The site on this target, the twitching motility protein PilT from Halobacteria, posed a problem of mixed chemistry. Valines, prolines and phenylalanines lay among arginines, acidic side chains and exposed backbone, so a binder had to cover nonpolar surface without leaving polar groups buried and unpaired.

Target sequence: MSKPFSRPLFLDATVLSNYASTDSVDWLVSTFDGLQTVPAVKGEMSQGYDAGYTYLKNAVDVLEAGEIEIKESAATELQEEYPEIQQRLDLGEAEALVGAHMTGGTLATDDAQGRSLASSYDVPVTGSIGLLVRGVVEGQLTVETADEWLTTWVEQRNYFSPVESVTAVLPDELEE

Starting binder: QRRPATPLELWYALVLLENLVLKEPNEEELEEFREAVRILVEAGFPKLTELLLKNNNVSEELMEIFEEVREEVREERRRR

All structures and outcomes described here were computed rather than measured, and remain plausible but untested predictions.

At the start, the binder's first helix laid W11 against target F5, F32, R134 and E138, while binder E18 and N19 made hydrogen bonds farther along. Binder F45, in a loop, rested on target V137, and the third helix covered target I129, V133 and V163. Each mutant was made from the best design so far, the incumbent, and compared with it.

## Mutant 1: K47Y

What K47Y did, basically, was reduce predicted binding. In the binder's third helix, the lysine had lain against target V169, whereas the tyrosine reached target L170, P171 and D172. The rigid ring may have suited this stretch less well, though the contacts alone did not explain the loss. The lysine stayed.

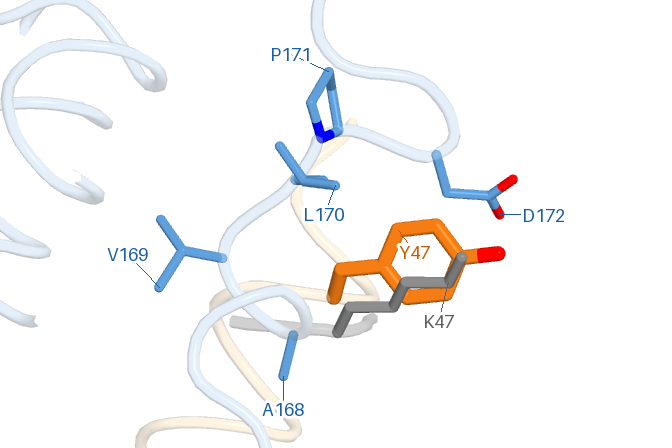
K47Y is shown with the old side chain in gray, the new one in orange and target residues A168 to D172 in blue. Only one of the repeated predictions is pictured each time, with dashes for its possible hydrogen bonds; the text counts only contacts that most of the models share.

## Mutant 2: F45L

The model suggested that F45L severely hindered recognition of the target. The loop phenylalanine had covered target V137, and with leucine the binder could no longer be placed reliably. Since leucine is also hydrophobic, the size or flat shape of the ring was probably what mattered. The substitution was dropped.

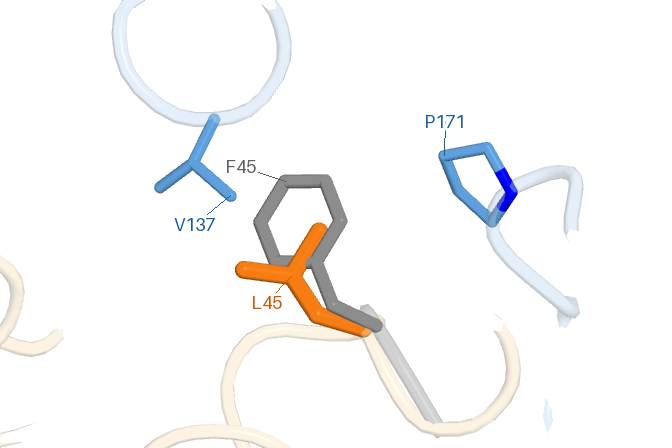
F45L is laid onto the incumbent's pose beside target V137 and P171.

## Mutant 3: V15L

For V15L, the computed verdict was a gain. The valine, in the first helix, had sat against target P4 and F5. Leucine instead grazed target P124, V125 and R134, while binder W11 lost contact with target E138. Longer reach or leucine's greater preference for helices may have helped, but such light contacts gave no firm explanation. This mutant became the incumbent.

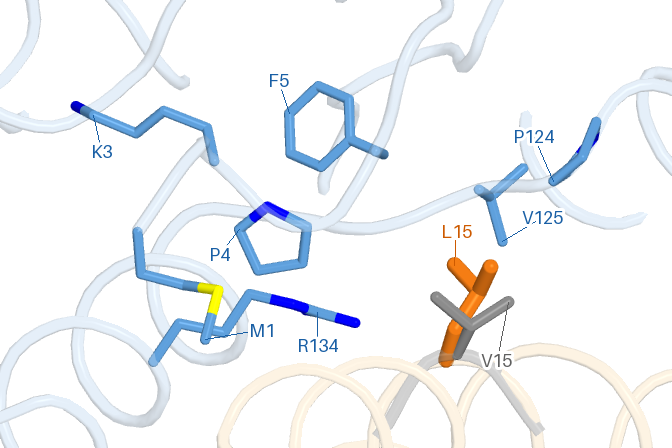
V15L appears among target P4, F5, P124, V125 and R134.

## Mutant 4: Y12V

Due to Y12V, the modelled interaction was undermined. The tyrosine, also in the first helix, had only brushed target P4. Valine made fuller contact with it, and binder E18 gained a salt bridge to target R115, so the contacts did not account for the decline. One possible cost was that valine, branched at its beta carbon, is a poor helix former. The tyrosine was kept.

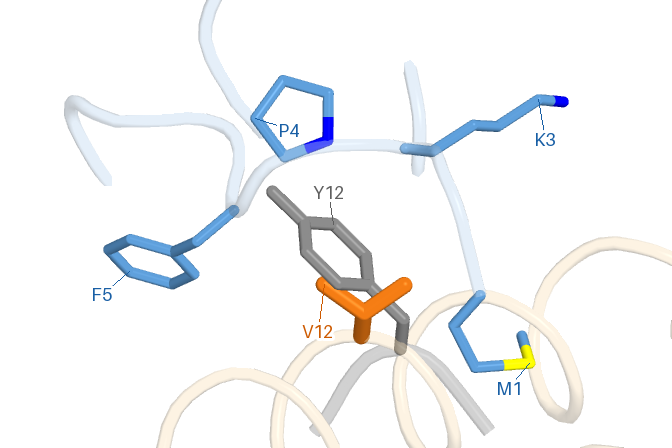
Y12V is shown with target M1, K3, P4 and F5.

## Mutant 5: L10I, L15V and L51G

With L10I, L15V and L51G together, predicted affinity improved over the incumbent. In the first helix, I10 kept the leucine's contact with target V137, and the restored V15 met target P4 and T126 in place of the light contacts of L15. In the third helix, L51 had covered target I129, V163 and V169, whereas glycine only skimmed target P162.

The whole binder shifted. Its P7 arrived at target V137 and E138, and its W11 gained a hydrogen bond to the backbone of target G130. In exchange, binder L14 and E18 let go of target R134, and binder L48 left target V133. Removing the side chain at position 51 may have allowed this resettling, but no substitution could be credited alone. All three were carried forward.

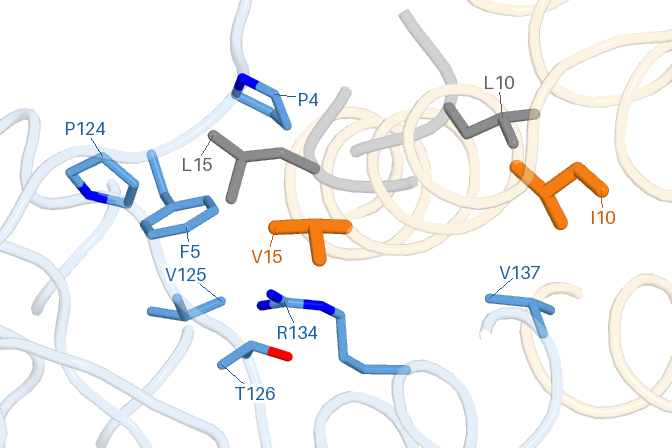
L15V and L10I are shown with target P4, F5, P124, V125, T126, R134 and V137.

## Mutant 6: L14Y

In this model, L14Y appeared to leave the binder better at binding the target. From the first helix, leucine had reached target V133, and tyrosine extended that contact across target I129 and G130. A glycine leaves a shallow patch on a helix surface, which probably suited the flat ring.

Binder W11 also gained target V133, and binder V15 gained target F5. Binder E32 and G44 lost their hydrogen bonds to target S2 and A168, and binder E35 left target M1, apparently an affordable price. This mutant became the incumbent.

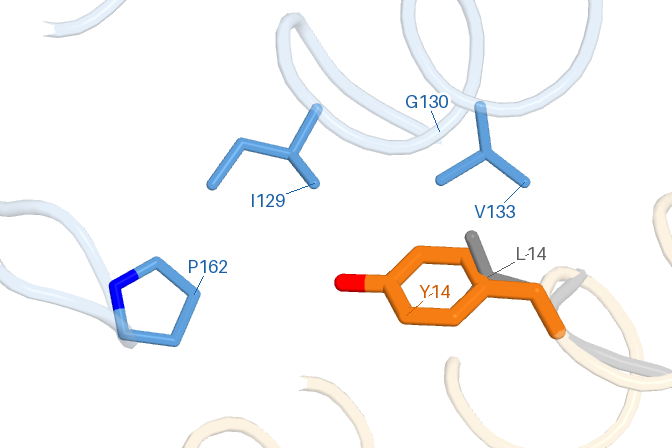
L14Y is shown beside target I129, G130, V133 and P162.

## Mutant 7: K47N

K47N basically left predicted binding as it was. In the incumbent's pose, the lysine lay along target A168 and formed a salt bridge with target E175. Asparagine kept only the alanine contact, while binder F45 picked up target V166 and T167. The ion pair was probably worth little, as is common where water competes for the charges. The incumbent stood.

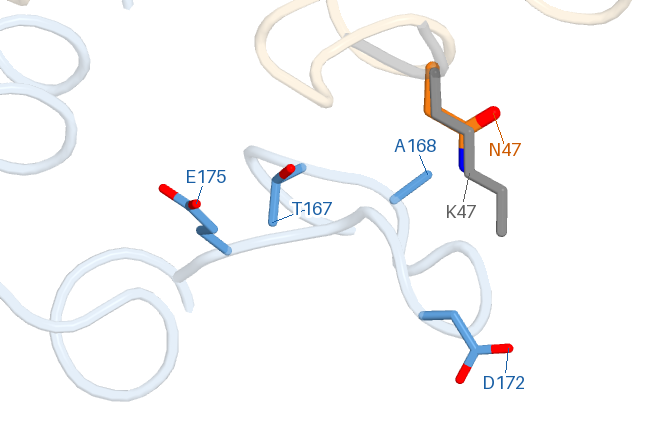
K47N appears with target T167, A168, D172 and E175.

## Mutant 8: P25L, K47R and N55V

The model suggested that P25L, K47R and N55V together had little effect on recognition. Neither residue at binder loop position 25 made lasting contact with the target. Arginine at 47 kept target A168 but exchanged the salt bridge for contact with target L170. Farther along the third helix, valine at 55 added target F160 to the asparagine's contact with target P162. Small effects could have cancelled, and none of the substitutions was kept.

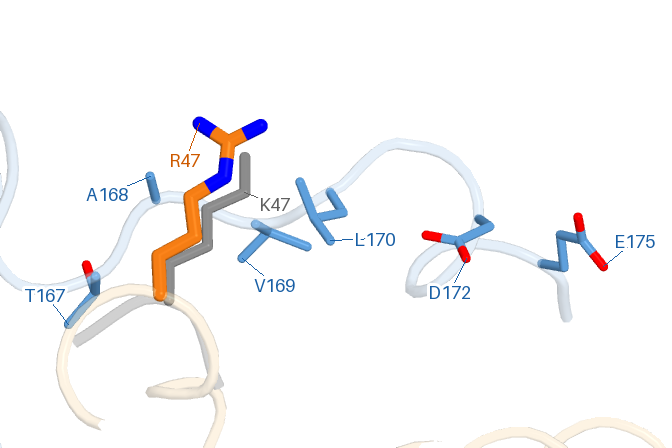
K47R is shown near target A168, V169, L170, D172 and E175.

## Mutant 9: W11L

The computed verdict on W11L was a heavy loss. The first-helix tryptophan had spanned target F5, F32, V133 and R134 and donated a hydrogen bond to the backbone of target G130. With leucine, no convincing bound arrangement emerged. Leucine has neither the breadth of the indole nor its NH, and either deficit could have been responsible. The tryptophan stayed.

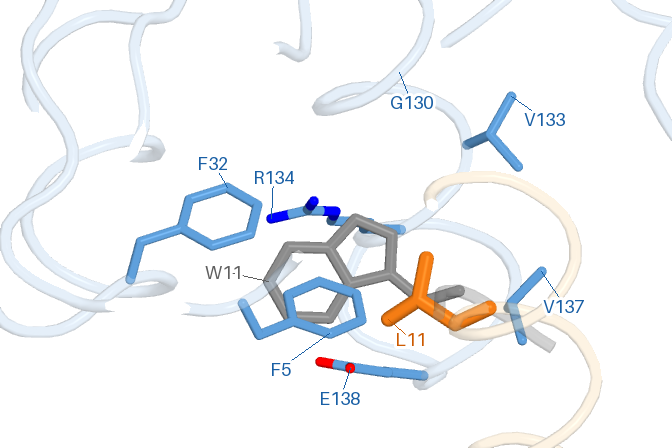
W11L is shown among target F5, F32, G130, V133 and R134.

## Mutant 10: K23L

The modelled interaction was essentially undisturbed by K23L. From this binder loop, both side chains made only glancing contact with target S119. A hydrophobic residue pays off when it buries surface, and there seemed to be little to bury here. The incumbent was unchanged.

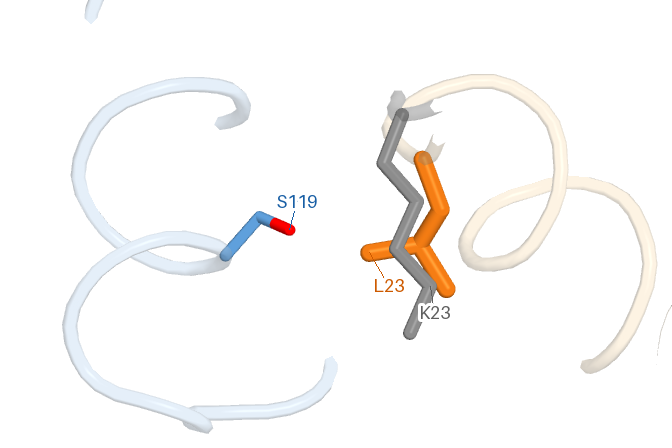
K23L appears beside target S119.

## Mutant 11: R74D

With R74D, predicted affinity stayed near that of the incumbent. The arginine, in the fourth helix, had formed a salt bridge with target E176. Aspartate found no stable partner, while binder F45 gained target V166 and T167. Tolerance of a full charge reversal suggested that pairing with the target's acidic end contributed little. The substitution was not adopted.

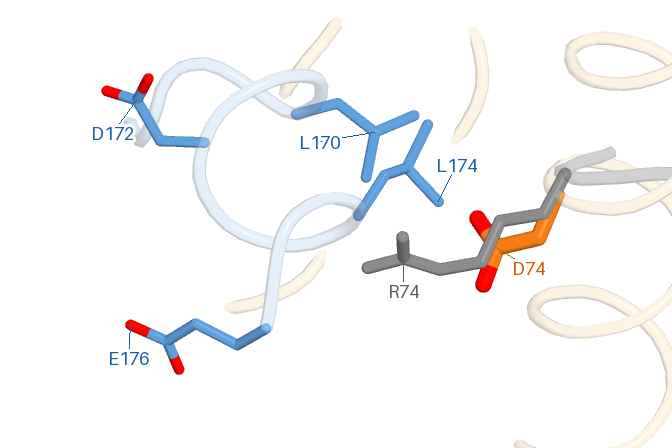
R74D is shown with target L170, D172, L174 and E176.

## Mutant 12: V15L, E18N and L48Y

In this model, V15L, E18N and L48Y appeared to leave the binder far worse at binding. Binder V15 had touched target P4, F5 and T126. Binder E18 had paired with target R115 and hydrogen bonded to target T126, and L48, in the binder's third helix, had rested on target V163. The mutant had no dependable pose and was discarded.

Shorter, neutral asparagine could not replace the salt bridge, and tyrosine may have crowded position 48. V15L had helped before the pose shifted, but need not have fitted afterward. The damage could not be assigned to any one of them.

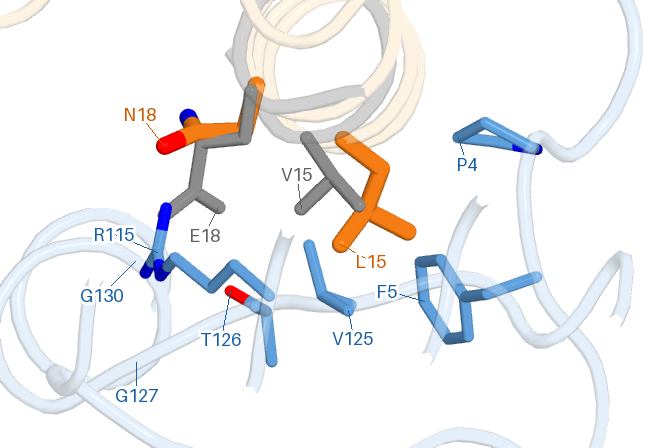
V15L and E18N are laid onto the incumbent's pose near target P4, F5, R115 and T126.

## Mutant 13: N19M

What N19M did was sharply reduce predicted binding. The first-helix asparagine had lain against target P124 and V125, with a hydrogen bond to the valine's backbone. With methionine, the binder's placement became uncertain. An exposed backbone group needs a polar partner once water is excluded, and a longer, nonpolar side chain was probably a poor replacement for the amide. The asparagine was retained.

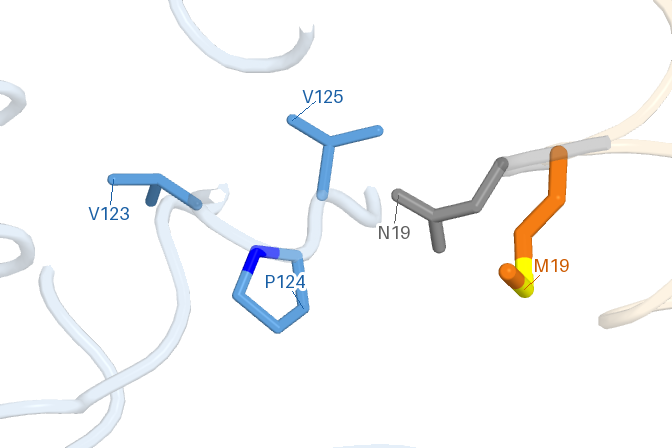
N19M is shown beside target V123, P124 and V125.

## Mutant 14: N55I

The model suggested that N55I did not appreciably affect recognition. Like valine earlier, isoleucine kept this third-helix position against target P162 and added target F160. The extra nonpolar contact may have been too superficial to matter, and the incumbent stood.

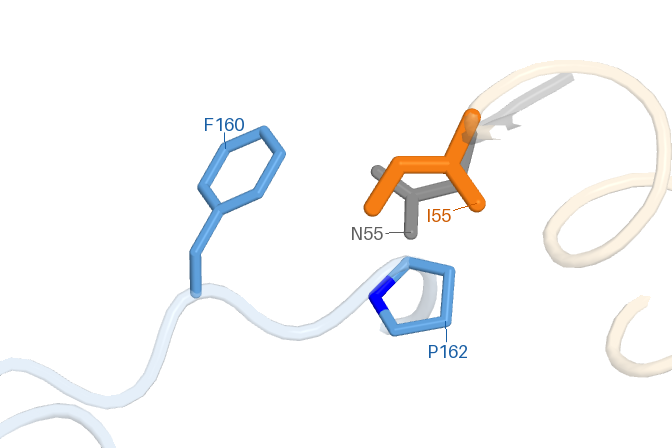
N55I appears with target F160 and P162.

## Mutant 15: L16M

For L16M, the computed verdict was neutral. Both side chains reached from the first helix to target M1 and P4, and binder F45 again gained target V166 and T167. The target's amino terminus seemed to accept either hydrophobic shape. The leucine stayed.

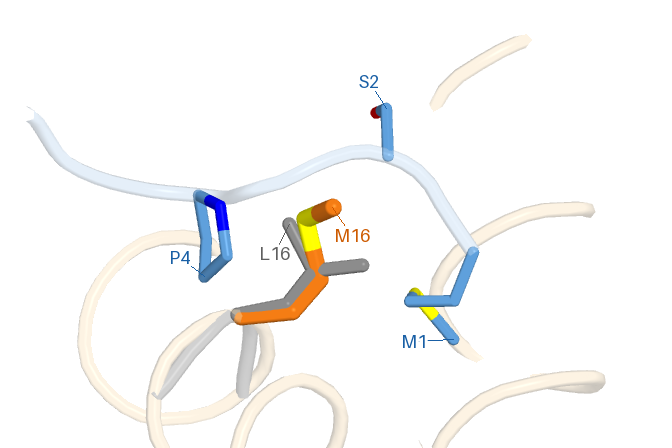
L16M is shown near target M1, S2 and P4.

## Mutant 16: P7A, E35R and N55A

After P7A, E35R and N55A, the predicted interaction was much as before. Alanine at 7, early in the first helix, preserved the proline's contacts with target V137 and E138. In the second helix, arginine at 35 leaned more fully on target M1 than glutamate had, while alanine at 55 loosened the contact with target P162. Binder F45 gained target V166 and T167, and binder R74 settled against target E176. These changes were presumably minor or offsetting, and none was carried forward.

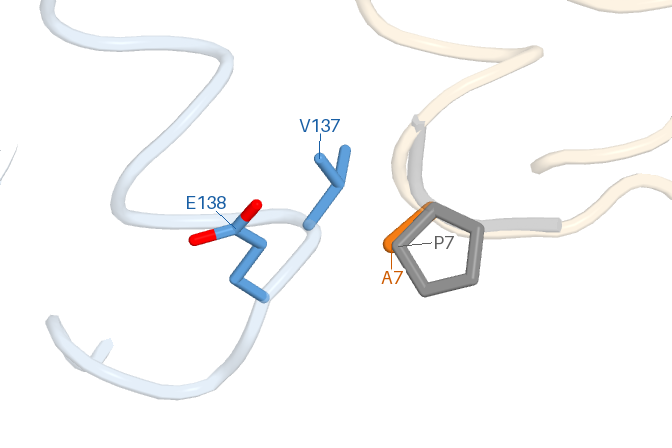
P7A is shown beside target V137 and E138.

## Mutant 17: L52R

L52R roughly retained the incumbent's predicted affinity. The third-helix leucine had only grazed target P162, and arginine brought a positive charge close to target R115. Solvent may have screened the repulsion, or new contacts may have compensated, since binder F45 gained target V166 and T167 and binder P46 gained target L170. The incumbent remained.

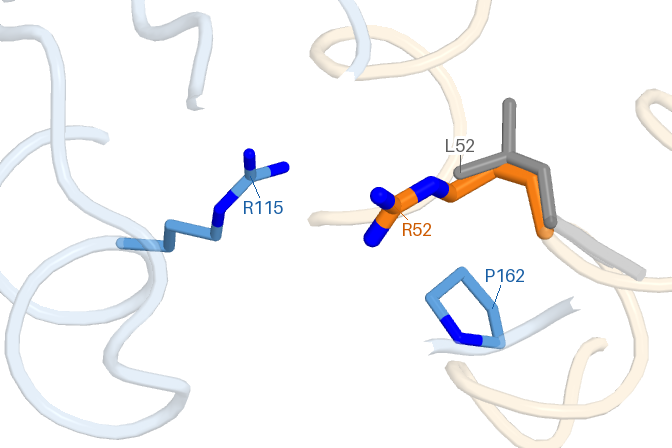
L52R appears with target R115 and P162.

## Mutant 18: Y12L

In this model, Y12L appeared to leave the binder neither better nor worse at binding. The tyrosine had covered target K3, P4 and F5, whereas leucine just brushed the latter two. Binder V15 also lost target F5, and binder L16 lost target M1. The ring therefore seemed dispensable. The contrast with Y12V fitted a preference for good helix formers, although the two were tested in different incumbents. The substitution was not kept.

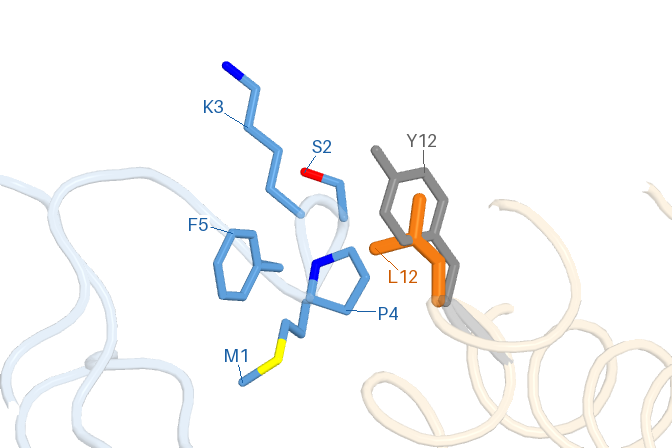
Y12L is shown alongside target residues M1 to F5.

## What the target wanted

The best design was mutant 6, which differed from the start by L10I, L14Y and L51G. It was predicted to bind far better than the start, with a confidently modelled interface.

Final binder: QRRPATPLEIWYAYVLLENLVLKEPNEEELEEFREAVRILVEAGFPKLTEGLLKNNNVSEELMEIFEEVREEVREERRRR

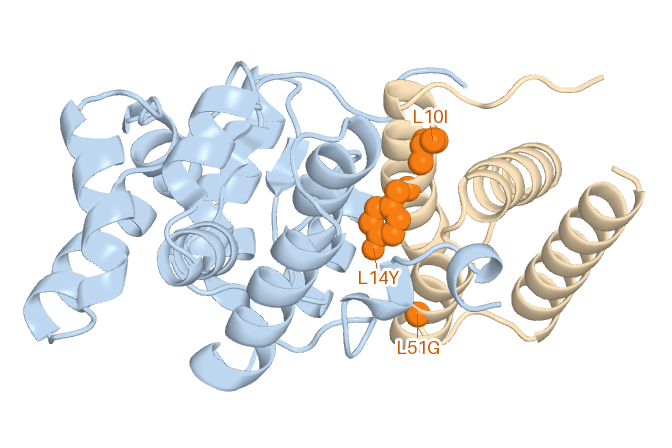
The whole final complex is shown with the target in pale blue, the binder in pale orange and the side chains that differ from the start as orange spheres.

The predictions favored an interface carried by the binder's first helix, supported by loop residue F45 on target V137. That helix needed broad aromatic side chains, with W11 spanning target F5, F32 and V133, and Y14 lying over target I129 and G130. Farther along, the preference turned polar, with binder N19 offering an amide to the backbone of target V125. Binder E18 at target R115 and T126 also looked worth preserving, though it was changed only in combination. The same caution applied to the aliphatic residues at binder positions 10, 15 and 48 and the glycine at 51.

Salt bridges to the target's acidic end seemed optional, and extra hydrophobicity at binder positions 23 and 55 brought no predicted benefit. The changes to avoid, according to the model, were above all leucine in place of the binder's rings at 11 and 45, methionine at 19, and the combination of V15L, E18N and L48Y. Valine at 12 and tyrosine at 47 were also disfavored in the designs where they were tried.